# Supplementary Note: Computed Edits to a Minibinder against a Winged Helix DNA-Binding Protein from Sphingomonas

Target, winged helix DNA-binding protein: MASELRLVSAQWSILLDLFISAFERRAVPTGDACLASSAPHSTALRHVIFLMEAGYVTRLPDPEDARRTLVGLTPKGLDFVGGCLQAEFDALKAALAGRID

Binder, starting design: SAAEAWRERASRMSEEQFYGLYLLARIRVRIARERGESPEEARRRARRLGEALARVRDDEELMRVLREYLGEGVEFTEEELRELVEMLRRR

Here is the predicted structure of the unmutated complex.
Amino acid sequence: MASELRLVSAQWSILLDLFISAFERRAVPTGDACLASSAPHSTALRHVIFLMEAGYVTRLPDPEDARRTLVGLTPKGLDFVGGCLQAEFDALKAALAGRID
Amino acid sequence: SAAEAWRERASRMSEEQFYGLYLLARIRVRIARERGESPEEARRRARRLGEALARVRDDEELMRVLREYLGEGVEFTEEELRELVEMLRRR
Repeated sequence: MASELRLVSAQWSILLDLFISAFERRAVPTGDACLASSAPHSTALRHVIFLMEAGYVTRLPDPEDARRTLVGLTPKGLDFVGGCLQAEFDALKAALAGRID
Repeated sequence: SAAEAWRERASRMSEEQFYGLYLLARIRVRIARERGESPEEARRRARRLGEALARVRDDEELMRVLREYLGEGVEFTEEELRELVEMLRRR
């Protein structure tokens, strides 16, 4: 229970950072994605690998530096994060509309 | 770039919709990083915001409530906050 919730939180942080980066058109090296979880590097890397195995994250070649591996959201990952955020956005709209009614 | 490729895949969303989700994502990532909170704690905070928004009477009060929810350290311009408010009020 507690470790499952913590894994979800750290994985969610990584996914959110990659969503933000996609909007900002910012390339994300794997190390930077790991920093988004606030977990120790080896633990954060396992989260990234888990997200890749789940189909939410993929490795991308870096055309400007072949020594780096970039990471980004897959279409499935983008839809997942965007869907969660959209559901929250819609709930906030509904709450605000109920107030104005 | 890789970020551009993913943004192009999100083209089914309007640019304004994507921007609204981006602003919300910035709120969520900050909360997740600073507090290490459980999903339940995150839902409780979101509920408190919804309750505060239900009491808002005008745009000035809405802006104040959103600034309080965002907290110190999340830098939204006044324009970004107005755009978020407009997107939230859109029917």

The target may be one domain of a longer protein. The binder is a 91-residue helical minibinder. Everything below was computed, structures and outcomes alike: the outcomes are a model's predictions of binding, and nothing was measured.

The site is largely greasy. Target residues L16, F19, I20, F23, L85, F89, L92 and L96 offer aliphatic and aromatic surface, while D17, E24, D79 and E88 add negative charge and R25 and R99 positive charge. In the starting model, helix 2 of the binder (roughly positions 14 to 36) ran through the middle of this surface. Its F18, Y19, L21, Y22, L24, A25 and V29 met the greasy residues, and its R33 formed a salt bridge with the target's D17. Helix 1 lay near P75 and L78 of the target, and helices 3 and 5 lay near L92 and F89. Each trial below edited the best design so far, which at the outset was the starting design.

## 1. Trial 1: positions 19 and 25

Per the model, Y to Q at position 19 with A to W at position 25 probably impaired recognition of the target, and by a large margin. The best design so far stayed as it was. Both positions are on helix 2. Y19 had rested against the target's F23, and A25 had fitted against F19 and I20. With both edits in place the model gave no reliable placement of the binder, so the new contacts cannot be read. One plausible reason is bulk, since W is far larger than the A it replaced, but the trial does not separate the two edits.

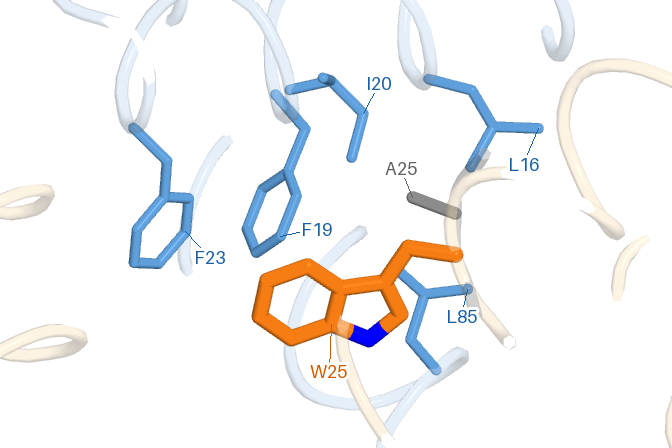
Close-up of A to W at position 25, with the old side chain in gray, the new one in orange and target residues L16, F19, I20, F23 and L85 in blue. Only one of the repeated predictions is pictured each time, with dashes for its possible hydrogen bonds; the text goes by what most predictions agree on, which may be fewer bonds.

## 2. Trial 2: position 88

The binder bearing L to E at position 88 was predicted to engage the target less tightly than the best design so far, which was kept. L88, on helix 5, had sat among the target's F89, L92, K93 and L96. No trustworthy pose emerged for E88. The likely reason is polarity: a negatively charged side chain is poorly suited to surroundings made mostly of greasy residues.

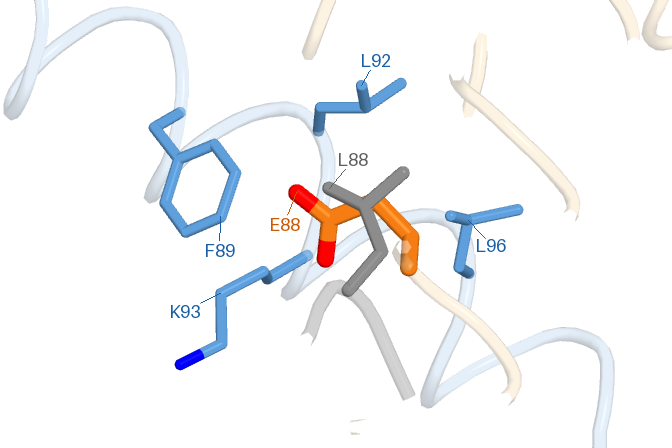
Close-up of L to E at position 88, with target residues F89, L92, K93 and L96.

## 3. Trial 3: positions 6 and 38

Against the best design so far, W to T at position 6 with S to T at position 38 likely won on binding, and the double edit was carried forward. W6, on helix 1, had made only slight contact with the target's A22 and L78; T6 made equally slight contact with L73 and T74. In the loop before helix 3, S38 had no steady partner, whereas T38 came lightly against L7, S9 and W12. These changes are too small to explain the gain, and the trial does not show which edit mattered.

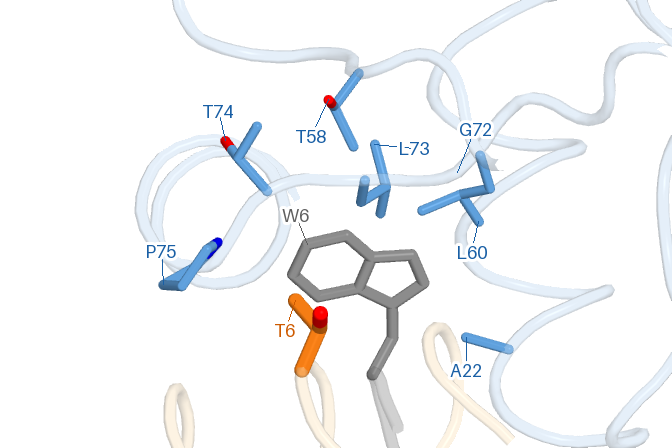
Close-up of W to T at position 6, with target residues A22, T58, L60, G72, L73, T74 and P75.

## 4. Trial 4: positions 11 and 70

With S to R at position 11 and L to Q at position 70 engineered in, the target was expected to find a looser partner. The edits were dropped. Neither S11 on helix 1 nor L70 on helix 4 had a steady target contact, and neither replacement gained one. Elsewhere, the binder's L62 lost its contact with the target's L96. The direct contacts therefore do not explain the result, nor do they assign it to either edit.

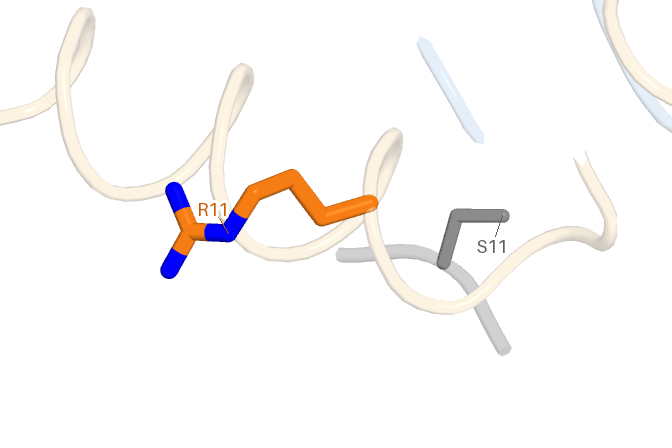
Close-up of S to R at position 11, the old binder laid onto the new pose; no target residue is close enough to be drawn.

## 5. Trial 5: position 6

With T to W at position 6, recognition of the target was predicted to deteriorate, and T6 was retained. This restored the original residue while leaving T38 in place. W6 now lay against the target's F19 and L78, a fuller contact than T6 had made with L73 and T74. The binder's L62 again lost its contact with L96. More contact at the edited residue thus came with a worse prediction, and the contacts do not say why.

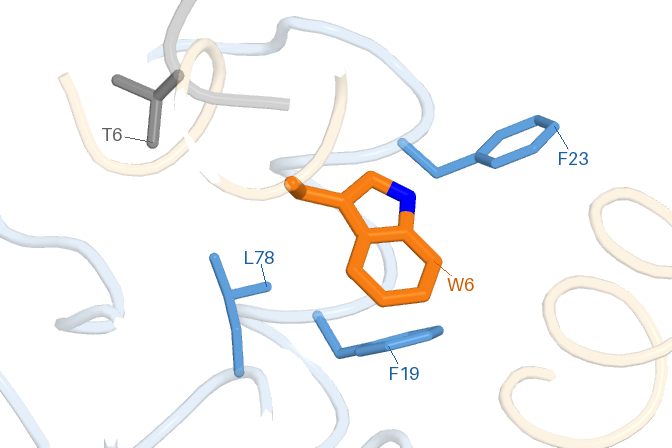
Close-up of T to W at position 6, the old binder laid onto the new pose, with target residues F19, F23 and L78.

## 6. Trial 6: positions 7 and 10

Per the model, R to L at position 7 with A to E at position 10 probably impaired recognition of the target, and neither edit was kept. Both positions are on helix 1. The side chain of R7 had hydrogen-bonded to the backbone of the target's A22, though it also sat near the like charge of R25; A10 had lightly touched L78. Neither L7 nor E10 made a steady contact. Loss of the R7 hydrogen bond, which L cannot make, may have contributed, but the effects of the two edits remain entangled.

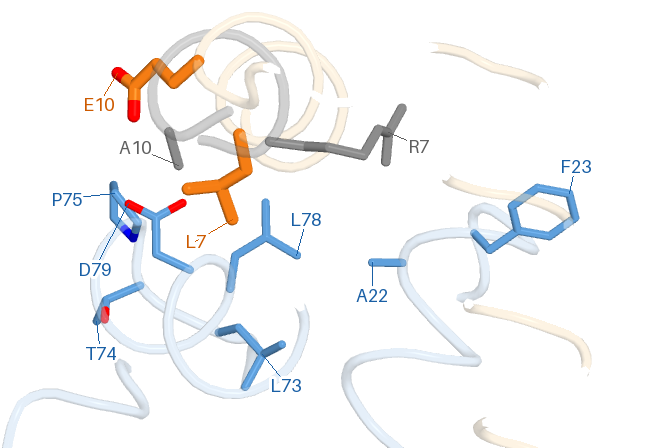
Close-up of R to L at position 7 and A to E at position 10, with target residues A22, F23, L73, T74, P75, L78 and D79.

## 7. Trial 7: position 17

The binder bearing Q to V at position 17 was predicted to bind less tightly than the best design so far, so Q17 stayed. At the start of helix 2, Q17 had hydrogen-bonded to the target's Q86. V17 only grazed that residue. The likely reason is lost polarity: V has no side-chain group able to hydrogen-bond with Q86.

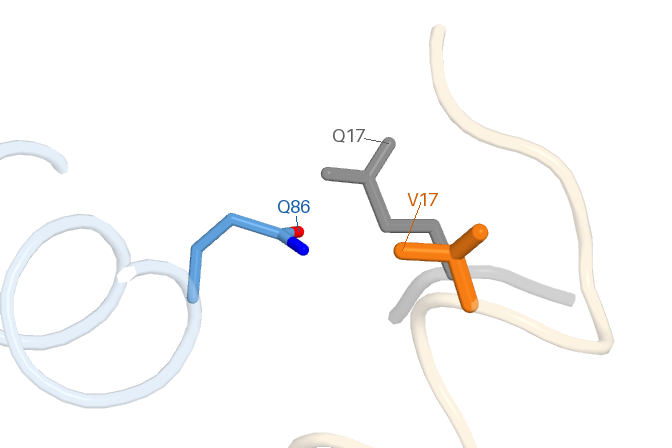
Close-up of Q to V at position 17, with target residue Q86.

## 8. Trial 8: positions 25 and 88

Against the best design so far, A to M at position 25 with L to F at position 88 likely lost on binding, and heavily. Both original residues were kept. A25 had sat against the target's F19, I20 and L85, and L88 against F89, L92 and K93. The model could not place the edited binder dependably, so neither new side chain has contacts worth interpreting. Both replacements are larger than the originals, and crowding is a possible cause, though not one that can be pinned to either position.

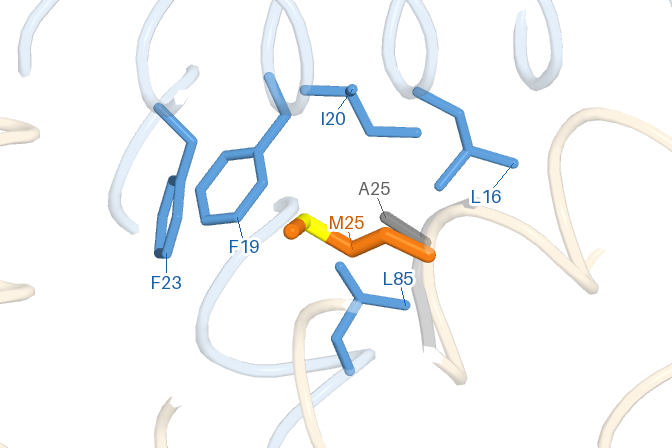
Close-up of A to M at position 25, with target residues L16, F19, I20, F23 and L85.

## 9. Trial 9: position 28

With R to A at position 28 engineered in, the target was expected to find a tighter partner, and A28 was carried forward. R28, on helix 2, had formed a salt bridge with the target's E88 while also lying along L16. A28 gave up the salt bridge and kept the contact with L16. Nearby, the binder's P39 gained contacts with L7 and F80. A small, uncharged side chain may simply suit the greasy L16 better, enough to outweigh the lost charge pairing.

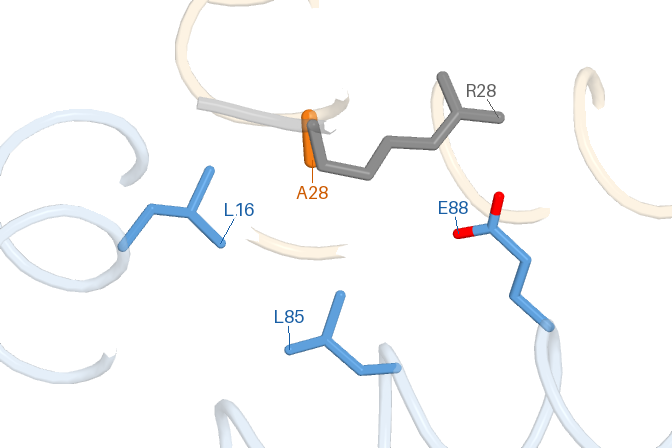
Close-up of R to A at position 28, with target residues L16, L85 and E88.

## 10. Trial 10: position 62

With L to I at position 62, recognition of the target was predicted to improve, and I62 joined the best design so far. L62, on helix 4, had touched the target's L96; I62 had no steady contact. Small shifts appeared elsewhere, including new contacts from the binder's A2 to G72 and from A54 to R99. The edited residue lost contact while the prediction rose, so its own contacts do not account for the gain.

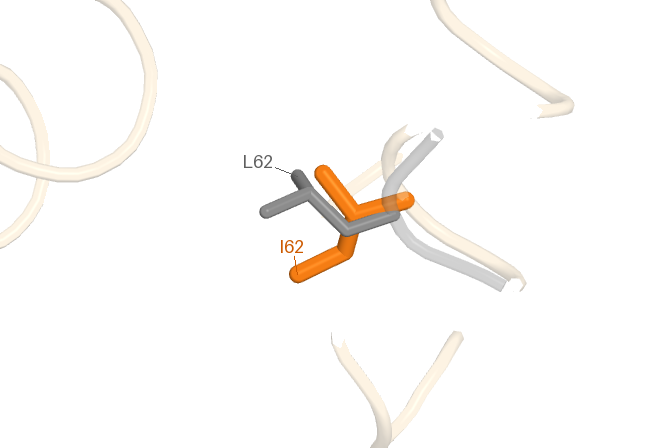
Close-up of L to I at position 62, the old binder laid onto the new pose; no target residue is close enough to be drawn.

## 11. Trial 11: position 10

Per the model, A to R at position 10 probably left recognition of the target intact, and A10 was kept. A10, on helix 1, had only brushed the target's L78, and R10 found no steady partner. With so little contact at stake, a near-neutral result is unsurprising.

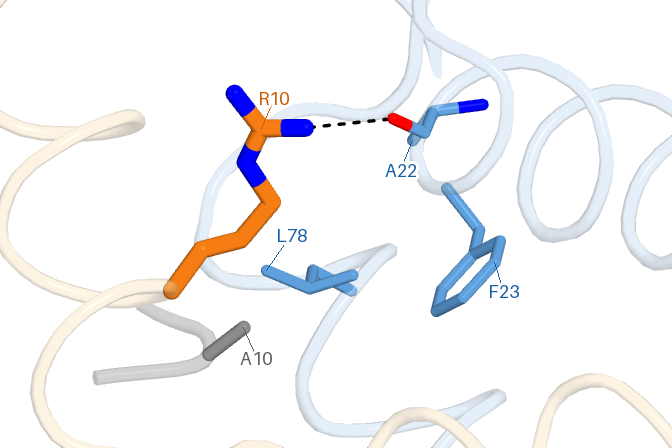
Close-up of A to R at position 10, with target residues A22, F23 and L78.

## 12. Trial 12: positions 42 and 50

The binder bearing A to S at position 42 and G to A at position 50 was predicted to engage the target more tightly than the best design so far, and both edits were carried forward. Both lie on helix 3. A42 had lightly touched the target's E88, and S42 hydrogen-bonded to it. G50 had skimmed L92, A95 and L96, and A50 settled against L92. Each change plausibly suits its neighbor, a polar group beside an acid and a methyl beside a leucine, but the gain cannot be divided between them.

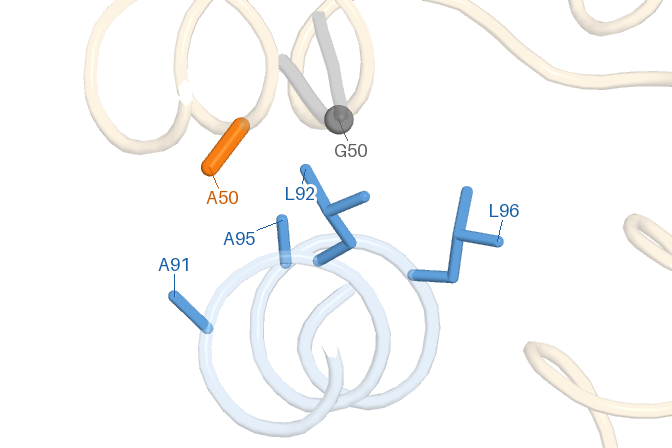
Close-up of G to A at position 50, with target residues A91, L92, A95 and L96.

## 13. Trial 13: position 3

Against the best design so far, A to I at position 3 likely tied on binding, and A3 was kept. Near the start of helix 1, both A3 and I3 made only a faint contact with the target's L60. The larger side chain gained nothing steady there, in keeping with the flat result.

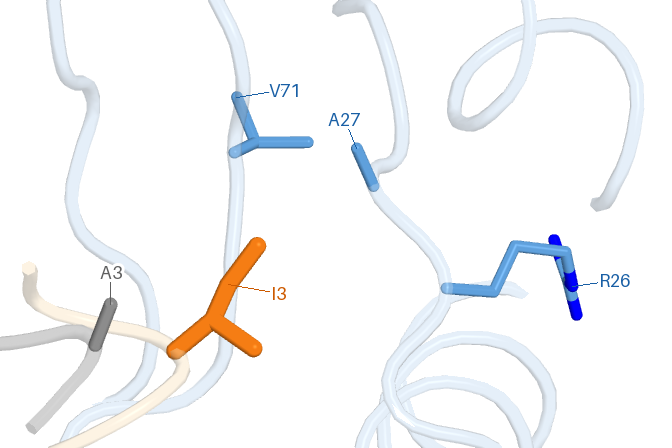
Close-up of A to I at position 3, the old binder laid onto the new pose, with target residues R26, A27 and V71.

## 14. Trial 14: positions 25 and 37

With A to M at position 25 and E to D at position 37 engineered in, the target was expected to find a much looser partner. Both edits were dropped. A25 had rested against the target's I20; M25 reached F19, I20, F23 and L85. In the loop after helix 2, E37 and D37 alike only skirted S9 and W12. Extra contact at position 25 did not rescue the prediction. Crowding by the longer side chain is a possible reason, though position 37 changed too.

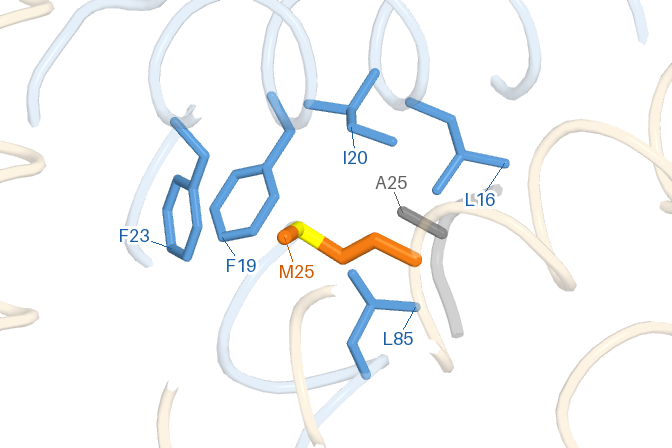
Close-up of A to M at position 25, with target residues L16, F19, I20, F23 and L85.

## 15. Trial 15: positions 6 and 20

With T to W at position 6 and G to A at position 20, recognition of the target was predicted to continue essentially unaltered, and the best design so far stood. The T6 side chain had hydrogen-bonded to the backbone of the target's L73; W6 lay against A22 instead. On helix 2, G20 had grazed F89, and A20 met it more fully. A lost polar contact and added greasy ones may have offset each other, but the trial cannot show this.

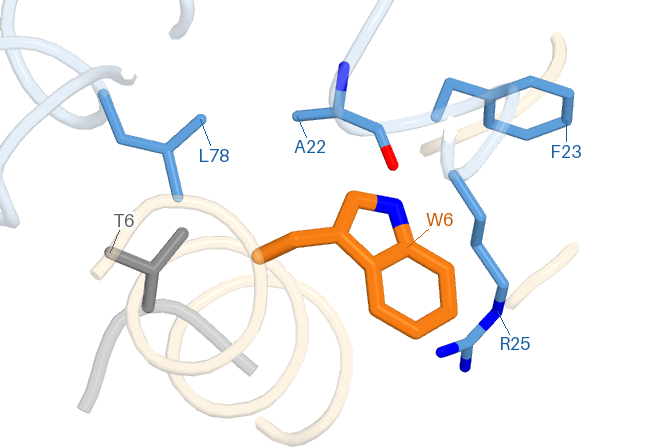
Close-up of T to W at position 6, the old binder laid onto the new pose, with target residues A22, F23, R25 and L78.

## 16. Trial 16: position 29

Per the model, V to L at position 29 probably left recognition of the target intact, and V29 was kept. On helix 2, V29 had contacted the target's L16 and I20. L29 held both and added S13 and D17, while the backbone hydrogen bonds from the binder's V56 and R57 to R99 disappeared. Both side chains are greasy and suit L16 and I20, which may be why little changed.

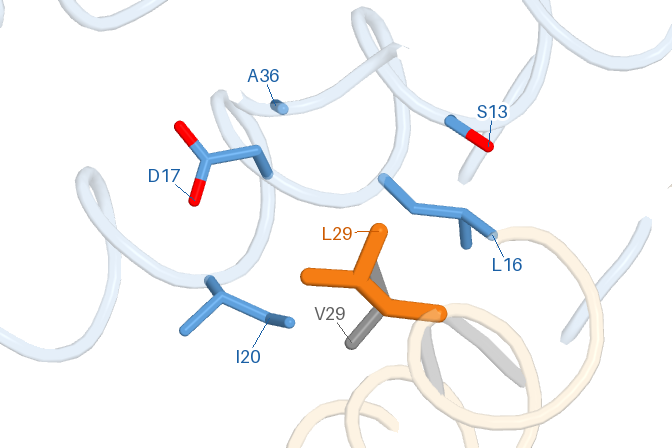
Close-up of V to L at position 29, with target residues S13, L16, D17, I20 and A36.

## 17. Trial 17: position 56

The binder bearing V to A at position 56 was predicted to engage the target about as tightly as the best design so far, which was left unchanged. In the loop after helix 3, the backbone of V56 had hydrogen-bonded to the target's R99, and A56 had no steady contact. That bond evidently counted for little in the prediction.

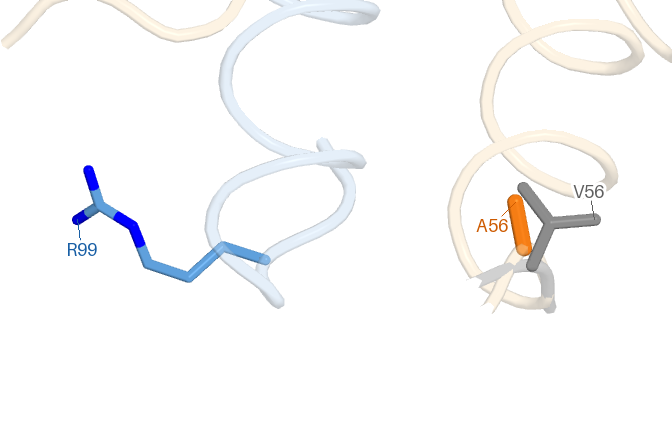
Close-up of V to A at position 56, with target residue R99.

## The best design overall

The best design overall was the one reached in trial 12. It carries T6, T38, A28, S42, A50 and I62, and was predicted to bind far better than the starting design, with a confidently modelled interface.

Final design: SAAEATRERASRMSEEQFYGLYLLARIAVRIARERGETPEESRRRARRLAEALARVRDDEEIMRVLREYLGEGVEFTEEELRELVEMLRRR

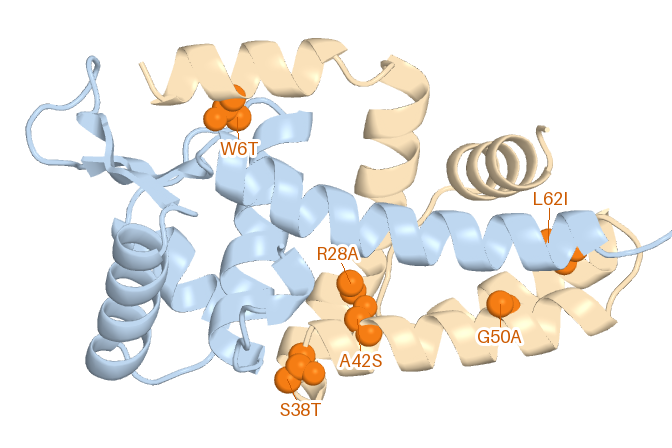
The whole final complex, with the target in pale blue, the binder in pale orange and the side chains that differ from the start as orange spheres.

## What this target wants from a binder

The predictions favor a greasy helix 2 laid along the target's F19, I20, F23, L85 and F89. In the final model, F18, Y19, L21, Y22, L24 and V29 fill this role, and R33 pairs with D17. Most of these were never tested alone, so their importance is read from contacts.

Position 25 appears to need a small side chain: W and M both came with large predicted losses, though always beside another edit. Position 29 accepted either V or L. At position 28, A was favored over R despite the lost salt bridge with E88, so a charge pair is not automatically worth keeping. Position 17 favors Q, which can hydrogen-bond to Q86, over V.

On helix 5, position 88 wants a greasy side chain near F89, L92 and L96, and a negative charge there should be avoided. F at that position was never tested alone. On helix 3, S42 near E88 and A50 against L92 are favored as a pair.

Helix 1 gives softer lessons. T was favored over W at position 6 when tested alone, but W tied when A20 accompanied it. Keeping R7 is prudent rather than proven. Positions 3, 10 and 56 tolerated the single changes tried. I62 was favored over L62 for reasons the contacts do not reveal, a reminder that more contact does not always mean a better prediction.